# A nanobody against a Bacillales core-binding domain

The target was a core-binding (CB) domain-containing protein from Bacillales, possibly only one domain of the full protein.

Target sequence: MKQKEEFISWLNNHTKLSPSTSEKYAGAINTISKELKSYNLIDSSLYYFEDPVIIETYKLKYLSIEEFKVKDSRGNRMYSNALKRYKEYLESK

Starting nanobody (VHH): QVQLQESGGGLVQAGGSLRLSCAASGSTFSFYVMGWYRQAPGKLRELVAAISSSGNTTYADSVKGRFTISRDNAKNTVYLQMNSLKAEDTAVYYCNAFLSRGRSADDYWGQGTQVTVSS

Co-folded model of the target and the binder:
């Protein structure tokens, strides 16, 4: 997906994240999209949104679901941090 | 645009029941995912129950078997039937109307209704 590849490139060029961590963040956006879709909150992928305000909305909805809040906490906030970085990427465009 | 108004909150004894209603304005109510969220003091807002446009329901584990979400598209209204209430159910309950439209999303909230469960 073009947006995913651009996000990975942006992370590698604008943060101190390792390339492995950048790919994990980009993959987490797809994981979050599938999980939100199972709750009928999204039709396809977060990568199709270009408005950073909408990404913040989805971050709040994701963390409002206890299962996903617990998963994020146990994963050292990898999912909420991936969403934060994706919002920052969209703000830079 | 969608405007949401919750009603039916109040004080109730543990083990009791309440029925929350949320009236929506707007001709496209039937397309929205409708939800009930709650927020207790010092806690983050959490999803309680949601019902899709096709009638598929989801529930937080803490309320399964006790709460039932339903919708009446002819009346533009969503309901939350709350049975076997517990002190931990005490919160402000918010109605939400949400629609993902490909590249954008609509996210509308009511002002909330207080539910207080006394022991």
């Amino acid at each position: 997906m073009k947006q995913k590849e651009e996000f990975i490139s942006w992370l590698n060029n604008h943060t101190k994240l390792s390339p492995s961590t950048s790919e994990k963040y980009a993959g987490a956006i797809n994981t979050i999209s599938k999980e939100l879709k199972s709750y009928n909150l999204i039709d396809s992928s977060l990568y199709y949104f270009e408005d950073p305000v909408i990404i913040e909305t989805y971050k709040l909805k994701y963390l409002s679901i206890e299962e996903f809040k617990v998963k994020d906490s146990r994963g050292n906030r990898m999912y909420s941090n991936a969403l934060k970085r994706y919002k920052e990427y969209l703000e830079s465009k | 645009q969608v405007q949401l108004q919750e009603s039916g909150g109040g004080l109730v004894q543990a083990g009791g029941s309440l029925r929350l209603s949320c009236a929506a304005s707007g001709s496209t109510f039937s397309f929205y995912v409708m939800g009930w969220y709650r927020q207790a003091p010092g806690k983050l807002r959490e999803l309680v129950a949601a019902i899709s446009s096709s009638g598929n329901t989801t529930y937080a584990d803490s309320v399964k078997g006790r709460f039932t979400i339903s919708r009446d598209n002819a009346k533009n209204t969503v309901y939350l039937q709350m049975n076997s209430l517990k002190a931990e159910d005490t919160a402000v309950y918010y109605c939400n109307a949400f629609l993902s439209r490909g590249r954008s999303a609509d996210d509308y909230w009511g002002q909330g209704t207080q539910v207080t469960v006394s022991s």

The site comprised target helix residues Tyr39, Tyr48, Ile54, Thr57, Tyr58, Lys61 and Ser64, with neighbouring loops at Asn40 to Ser44 and Phe49 to Asp51. Both chains are numbered sequentially, without an antibody numbering scheme. All structures and effects here were computed, with designs judged at the modelled interface; none was measured.

Each step was compared with the parent sequence, the best design up to that point. Edits always refer to the binder.

## CDR1 and CDR3 across the site

Step 1 combined V33A, F98L and R103K. Val33 had rested against target Asn40, and Phe98 against Leu41, Tyr58 and Lys61. Arg103 had formed a salt bridge with target Glu50 and a hydrogen bond to the Tyr48 backbone. The variant was expected to be a stronger binder and became the parent sequence. Leu98 kept the same partners, Lys103 kept the salt bridge without the hydrogen bond, and Ala33 only grazed Asn40. Binder Ala105 gained contact with Phe49, while binder Glu46 no longer lay near target Glu66. Smaller side chains may have eased the fit and relieved that repulsion, though no edit could be credited alone.

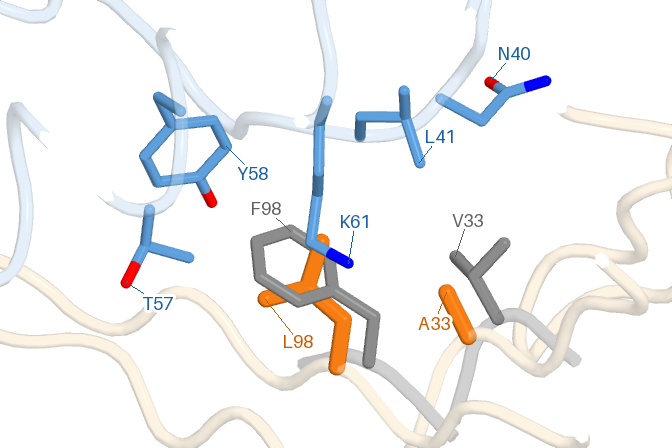
F98L and V33A near target Asn40, Leu41, Tyr58 and Lys61, with old side chains gray, new ones orange and target residues blue. Only one of the repeated predictions is pictured each time, with dashes for its possible hydrogen bonds; a bond that most other predictions lack is treated as absent in the text.

Step 2 introduced G102L and D107F. Gly102 had lightly brushed target Tyr48 and Phe49, while Asp107 had lain against Thr57 and formed a salt bridge with Lys61. The pair was predicted to be severely damaging, and the complex could not be modelled reliably. Phenylalanine cannot pair with the lysine's charge, and leucine may have restricted a loop that relied on glycine's flexibility.

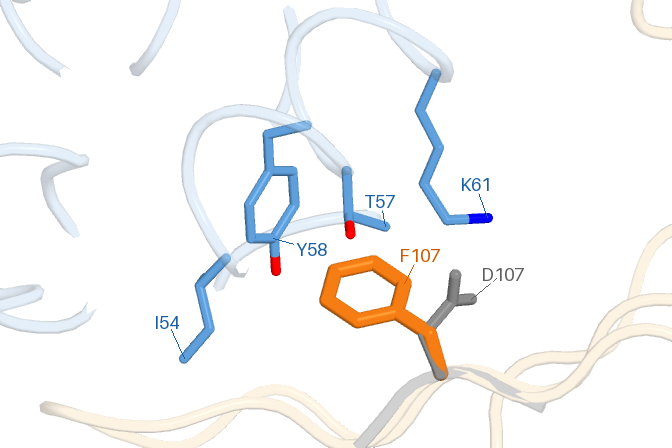
D107F beside target Ile54, Thr57, Tyr58 and Lys61.

## The surface around Phe49

Step 3 made N56V, S100L and S104R, replacing residues with only faint contacts: Asn56 with target Asn40, Ser100 with Ile42, Asp43, Phe49 and Tyr58, and Ser104 with Phe49 and Ile54. The edits were predicted to impair binding greatly. Leu100 did reach Phe49, and Arg104 formed a salt bridge with Asp51, while Val56 remained peripheral. However, binder Leu98 lost Leu41 and Lys61, and binder Ser52 lost Asn40. The larger residues may have gained their contacts by shifting the rest of the interface.

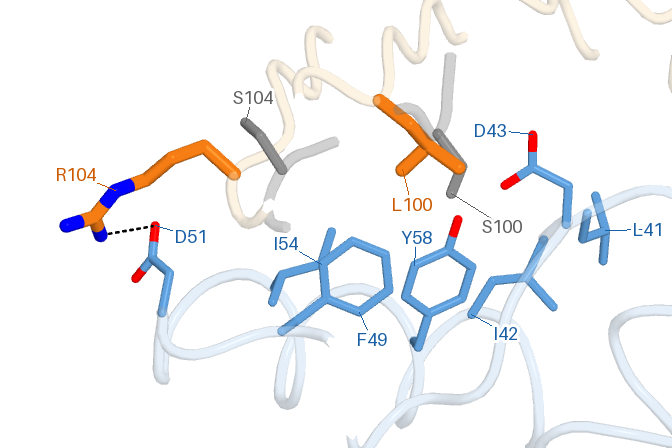
S100L and S104R near target Ile42, Asp43, Phe49, Asp51 and Ile54.

In step 4, the edits were S100D, R101H and A105Y. Ser100 had skimmed the target around Asp43, Arg101 had no stable partner, and Ala105 had sat against Phe49 and Ile54. This design was expected to be a much weaker binder, and its placement was uncertain. Tyrosine may have been too large for the alanine's space, or the short aspartate may have held its charge unfavourably near Asp43.

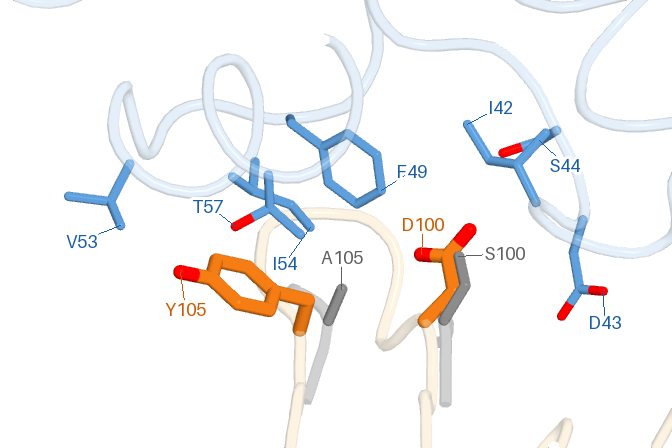
A105Y and S100D near target Asp43, Ser44, Phe49 and Ile54.

## The helix carrying Tyr58 and Lys61

Step 5 brought together N96Y, L98E and S100W. Asn96 had hydrogen-bonded to target Lys61, Leu98 had contacted Leu41, Tyr58 and Lys61, and Ser100 had lain loosely near Phe49. The combination was predicted to be strongly deleterious, with no dependable binding geometry. Plausibly, it put a charge on a largely hydrophobic patch and crowded both sides with aromatic rings.

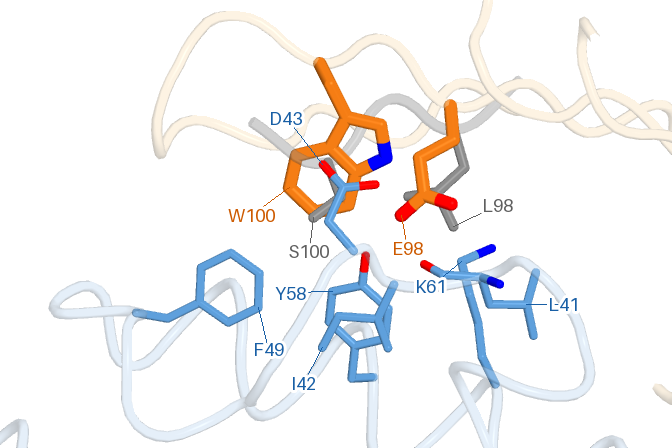
S100W and L98E, overlaid on the parent's pose, near target Leu41, Phe49, Tyr58 and Lys61.

Step 6 paired N96K, at the residue hydrogen-bonded to target Lys61, with S104M, at one grazing Phe49 and Ile54. A large impairment of binding was predicted, and the nanobody found no clear position. Lysine would replace a hydrogen-bond acceptor with a positive charge facing Lys61, a likely cause, although the methionine could also have contributed.

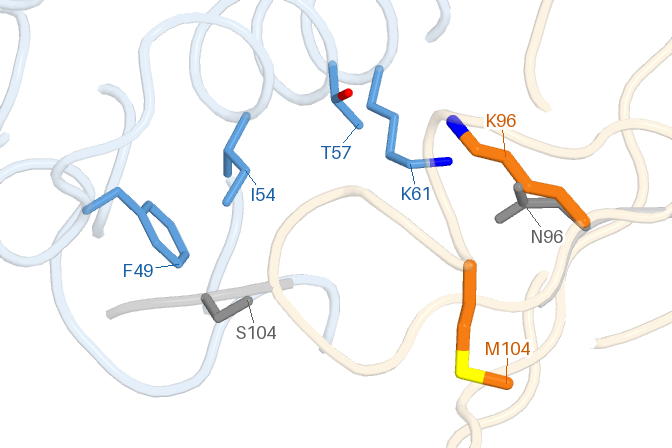
S104M and N96K, overlaid on the parent's pose, near target Phe49, Ile54 and Lys61.

## CDR3 between Glu50 and Lys61

Step 7 tested K103N and A105L. Lys103 had held the salt bridge to target Glu50, and Ala105 had touched Phe49 and Ile54. The edits were predicted to be tolerated, with essentially no change, and the parent sequence was retained. Asn103 lost the bridge, whereas Leu105 spread across Ile54, Thr57 and Tyr58. Binder Leu98 lost Tyr58, and Asp107 lost Thr57. The leucine's hydrophobic contacts may have offset these losses.

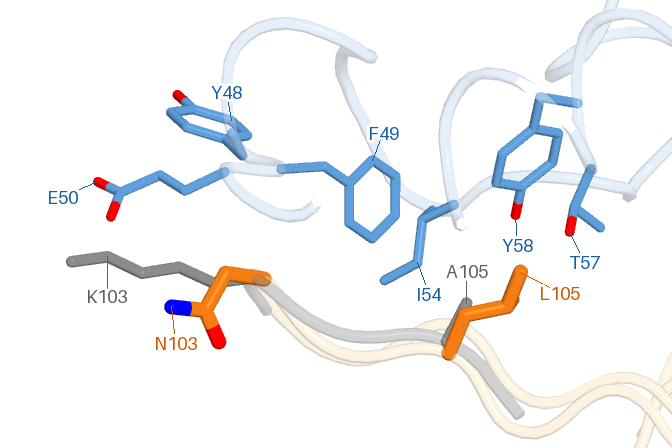
A105L and K103N near target Glu50, Ile54, Thr57 and Tyr58.

Step 8 combined N56Y, in CDR2 at the fringe of target Asn40, with D107G, at the residue contacting Thr57 and Lys61. The result was expected to be a far weaker binder, and no trustworthy arrangement emerged. Glycine removed the carboxylate that paired with Lys61, which may have mattered more than the peripheral tyrosine.

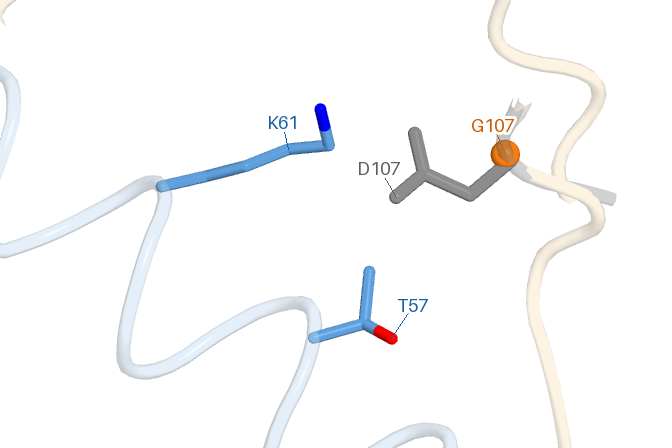
D107G, overlaid on the parent's pose, beside target Thr57 and Lys61.

Step 9 made G102H, K103Q and D107S. Gly102 had lain near target Tyr48 and Phe49, while Lys103 and Asp107 had formed salt bridges with Glu50 and Lys61, respectively. These edits were predicted to be highly damaging and left the docking unresolved. Neutral polar residues probably could not replace both charge pairs at once, and histidine may have strained the loop.

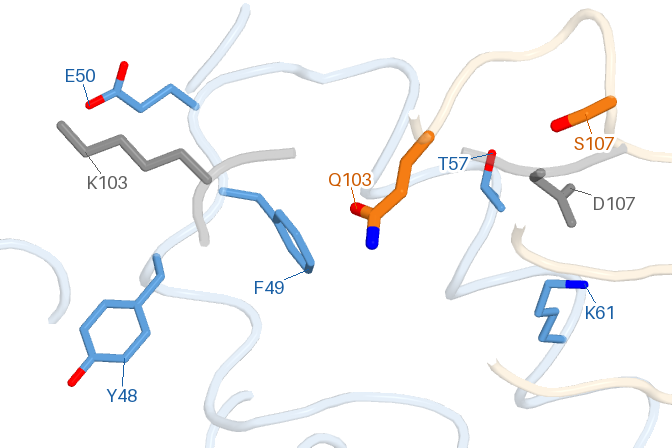
K103Q and D107S, overlaid on the parent's pose, near target Glu50, Thr57 and Lys61.

Step 10 introduced R101K and S104G. Arg101 had made no lasting target contact, and Ser104 only slight ones with Phe49 and Ile54. The pair was predicted to impair binding. Both replacements stayed similarly detached, but binder Ala105 lost Phe49. The contacts explained little, though the added glycine may have loosened CDR3.

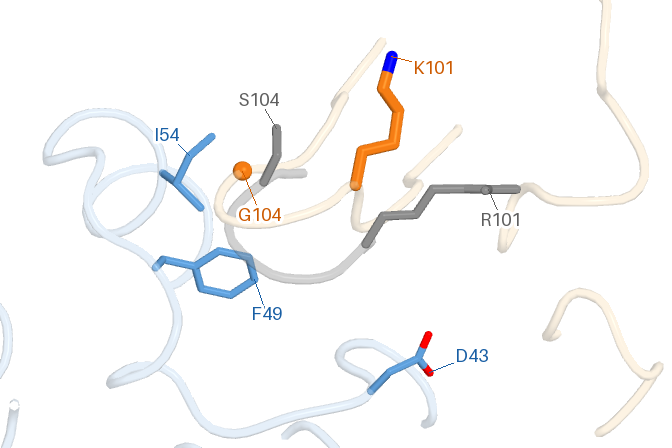
S104G and R101K near target Asp43, Phe49 and Ile54.

## The Asp43 loop and the adjoining helices

Step 11 paired L98F with S100Y. Leu98 had met target Leu41, Tyr58 and Lys61, and Ser100 had sat loosely by Ile42, Asp43, Phe49 and Tyr58. The variant was expected to be a much weaker binder. Tyr100 lay against Ile42, Asp43 and Phe49 and hydrogen-bonded to Asp43, yet Phe98 missed Leu41. Binder Ser52 and Ala105 lost Asn40 and Phe49, respectively, and binder Glu46 again approached target Glu66. The rings may have pushed the nanobody into a poorer overall fit.

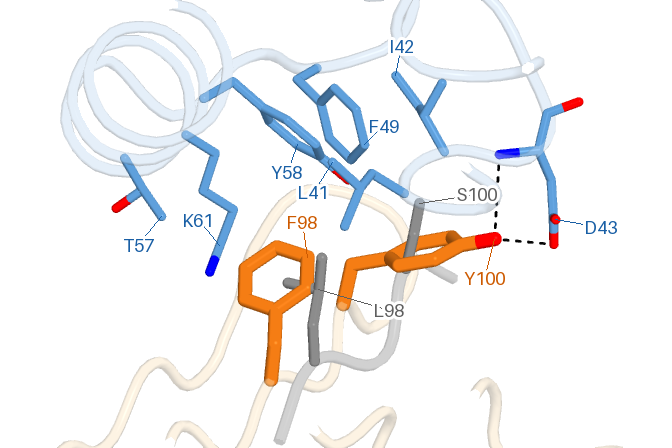
S100Y and L98F near target Leu41, Asp43, Phe49 and Tyr58.

In step 12, S100L replaced the serine near target Asp43 and Phe49, and D107Y replaced the aspartate paired with Lys61. The outcome was predicted to be severely deleterious, without a credible model of the complex. Loss of the salt bridge was again a plausible cause, though Leu100 had also been among the edits in step 3.

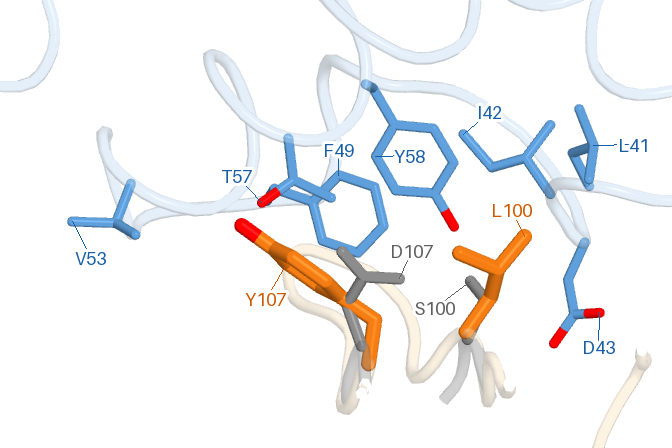
S100L and D107Y, overlaid on the parent's pose, near target Asp43, Phe49, Thr57 and Tyr58.

Step 13 made the conservative edits L98F, K103R and D107E. Leu98 had contacted target Leu41, Tyr58 and Lys61, Lys103 had paired with Glu50, and Asp107 had met Thr57 and Lys61. Together they were predicted to impair binding sharply. Both salt bridges survived, and Arg103 hydrogen-bonded to the Tyr48 backbone, but Glu107 lost Thr57. As in step 11, Phe98 missed Leu41, binder Ala105 lost Phe49, and binder Glu46 neared target Glu66. The recurrence suggested that phenylalanine shifted the fit, though the longer acid may have shared responsibility.

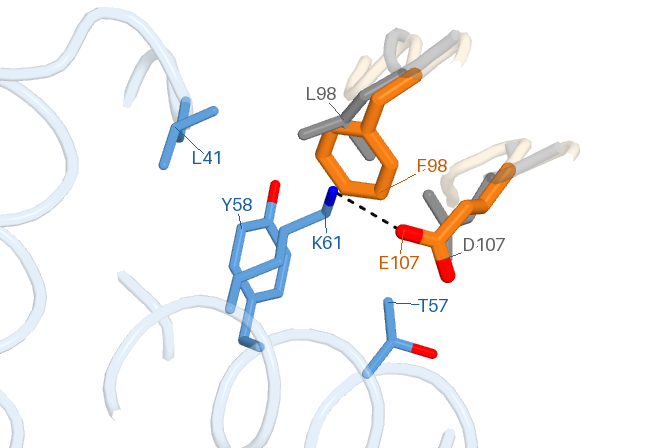
L98F and D107E beside target Leu41, Thr57, Tyr58 and Lys61.

Step 14 combined S100E, at the serine skimming target Asp43 and Phe49, with K103R, at the lysine paired with Glu50. The pair was predicted to be beneficial, and this design became the parent sequence. Glu100 hydrogen-bonded to the backbones of Asp43 and Ser44 and to the Ser44 side chain, and also contacted Phe49. Arg103 kept the salt bridge, leaned on Tyr48 and made a main-chain hydrogen bond with Glu50.

Binder Tyr37, Thr58 and Ser104 gained hydrogen bonds to target Lys61, Tyr39 and Asp51, respectively, while contacts from Ser52 to Asn40, Leu98 to Leu41 and Ala105 to Phe49 lapsed. Glutamate's reach may have allowed enough hydrogen bonding to outweigh repulsion from Asp43, though neither edit was tested alone.

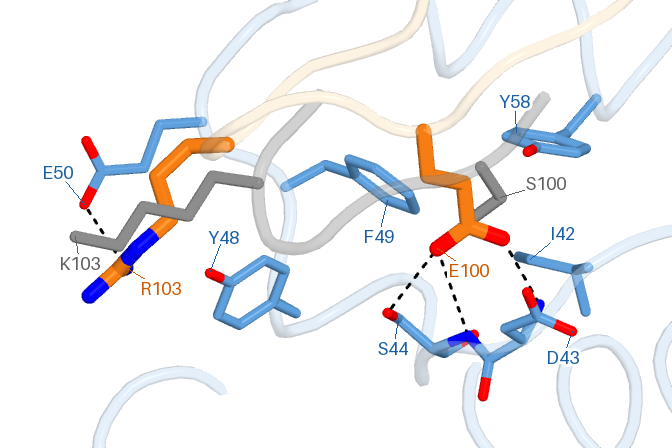
S100E and K103R near target Asp43, Ser44, Tyr48, Phe49 and Glu50.

## CDR2 at Tyr39 and Asn40, with CDR3

Step 15 introduced T58I, G102V and A105Y. Binder Thr58 had rested on target Tyr39 and hydrogen-bonded to its backbone and to Asn40. Gly102 had brushed Tyr48, and Ala105 had touched Ile54. The set was predicted to be very damaging, and the binding mode became uncertain. Isoleucine lacks threonine's hydroxyl, and the added bulk at 102 and 105 may have crowded CDR3.

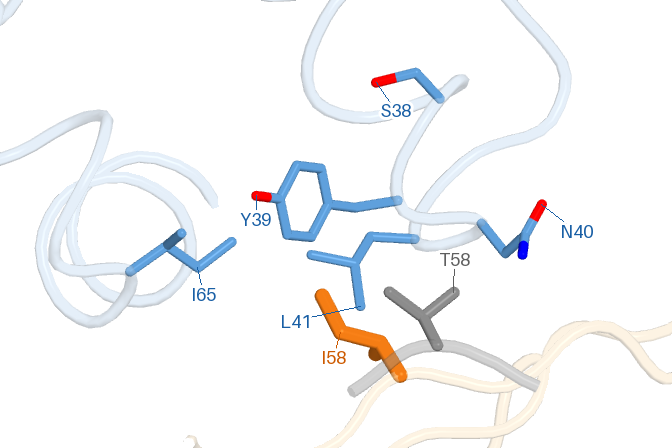
T58I beside target Tyr39, Asn40, Leu41 and Ile65.

Step 16 made T58S, N96I and R103K. Binder Thr58 had engaged target Tyr39 and Asn40, Asn96 had bonded to Lys61, and Arg103 had met Tyr48 and Glu50. The design was expected to be a far weaker binder and could not be placed with confidence. Serine kept a hydroxyl and lysine had served in an earlier parent, so the likeliest cause was isoleucine's inability to hydrogen-bond to Lys61.

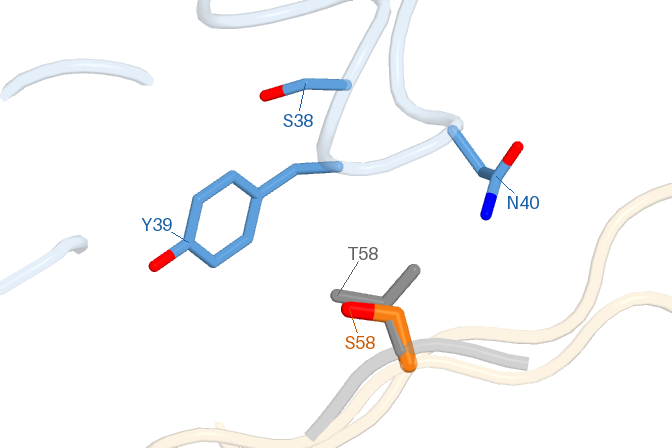
T58S, overlaid on the parent's pose, beside target Ser38, Tyr39 and Asn40.

## What this target wants from a binder

The best design came from step 14 and carried V33A, F98L and S100E, with Arg103 restored. It had a confidently modelled interface and was expected to be a much stronger binder than the starting nanobody.

Final sequence: QVQLQESGGGLVQAGGSLRLSCAASGSTFSFYAMGWYRQAPGKLRELVAAISSSGNTTYADSVKGRFTISRDNAKNTVYLQMNSLKAEDTAVYYCNALLERGRSADDYWGQGTQVTVSS

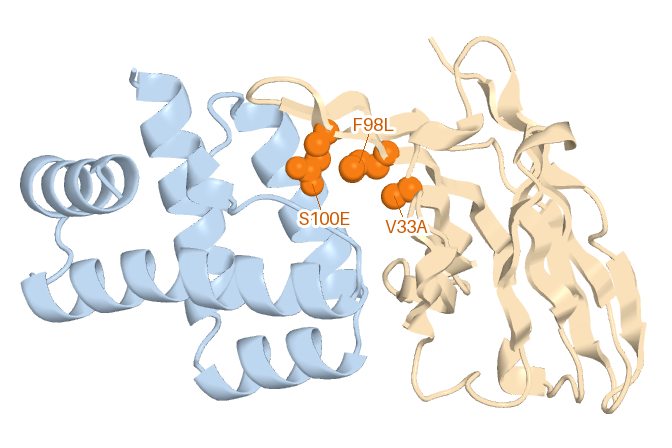
The final complex, with the target pale blue, the binder pale orange and side chains that differ from the start as orange spheres.

The predictions favored short polar partners for target Lys61: binder Asn96 as a hydrogen-bond acceptor and Asp107 as a counter-charge, supported by framework Tyr37. Every variant that changed 96 or 107 fared far worse, although each carried other edits. Framework Leu47 supplied a hydrophobic contact with target Tyr39 and Ile65, and binder Thr58 offered a hydroxyl near Tyr39 and Asn40.

Along CDR3, the models favored leucine at 98 against target Tyr58, glutamate at 100 reaching the Asp43–Ser44 backbone, and a positive residue at 103 facing Glu50. Serine suited 104, near Asp51, and an aliphatic residue suited 105, against Ile54. The predictions argued against aromatic rings at 98, 100 and 105, replacing Gly102, and placing positive charge opposite Lys61. They also cautioned against bulky residues that won local contacts at the expense of the wider interface.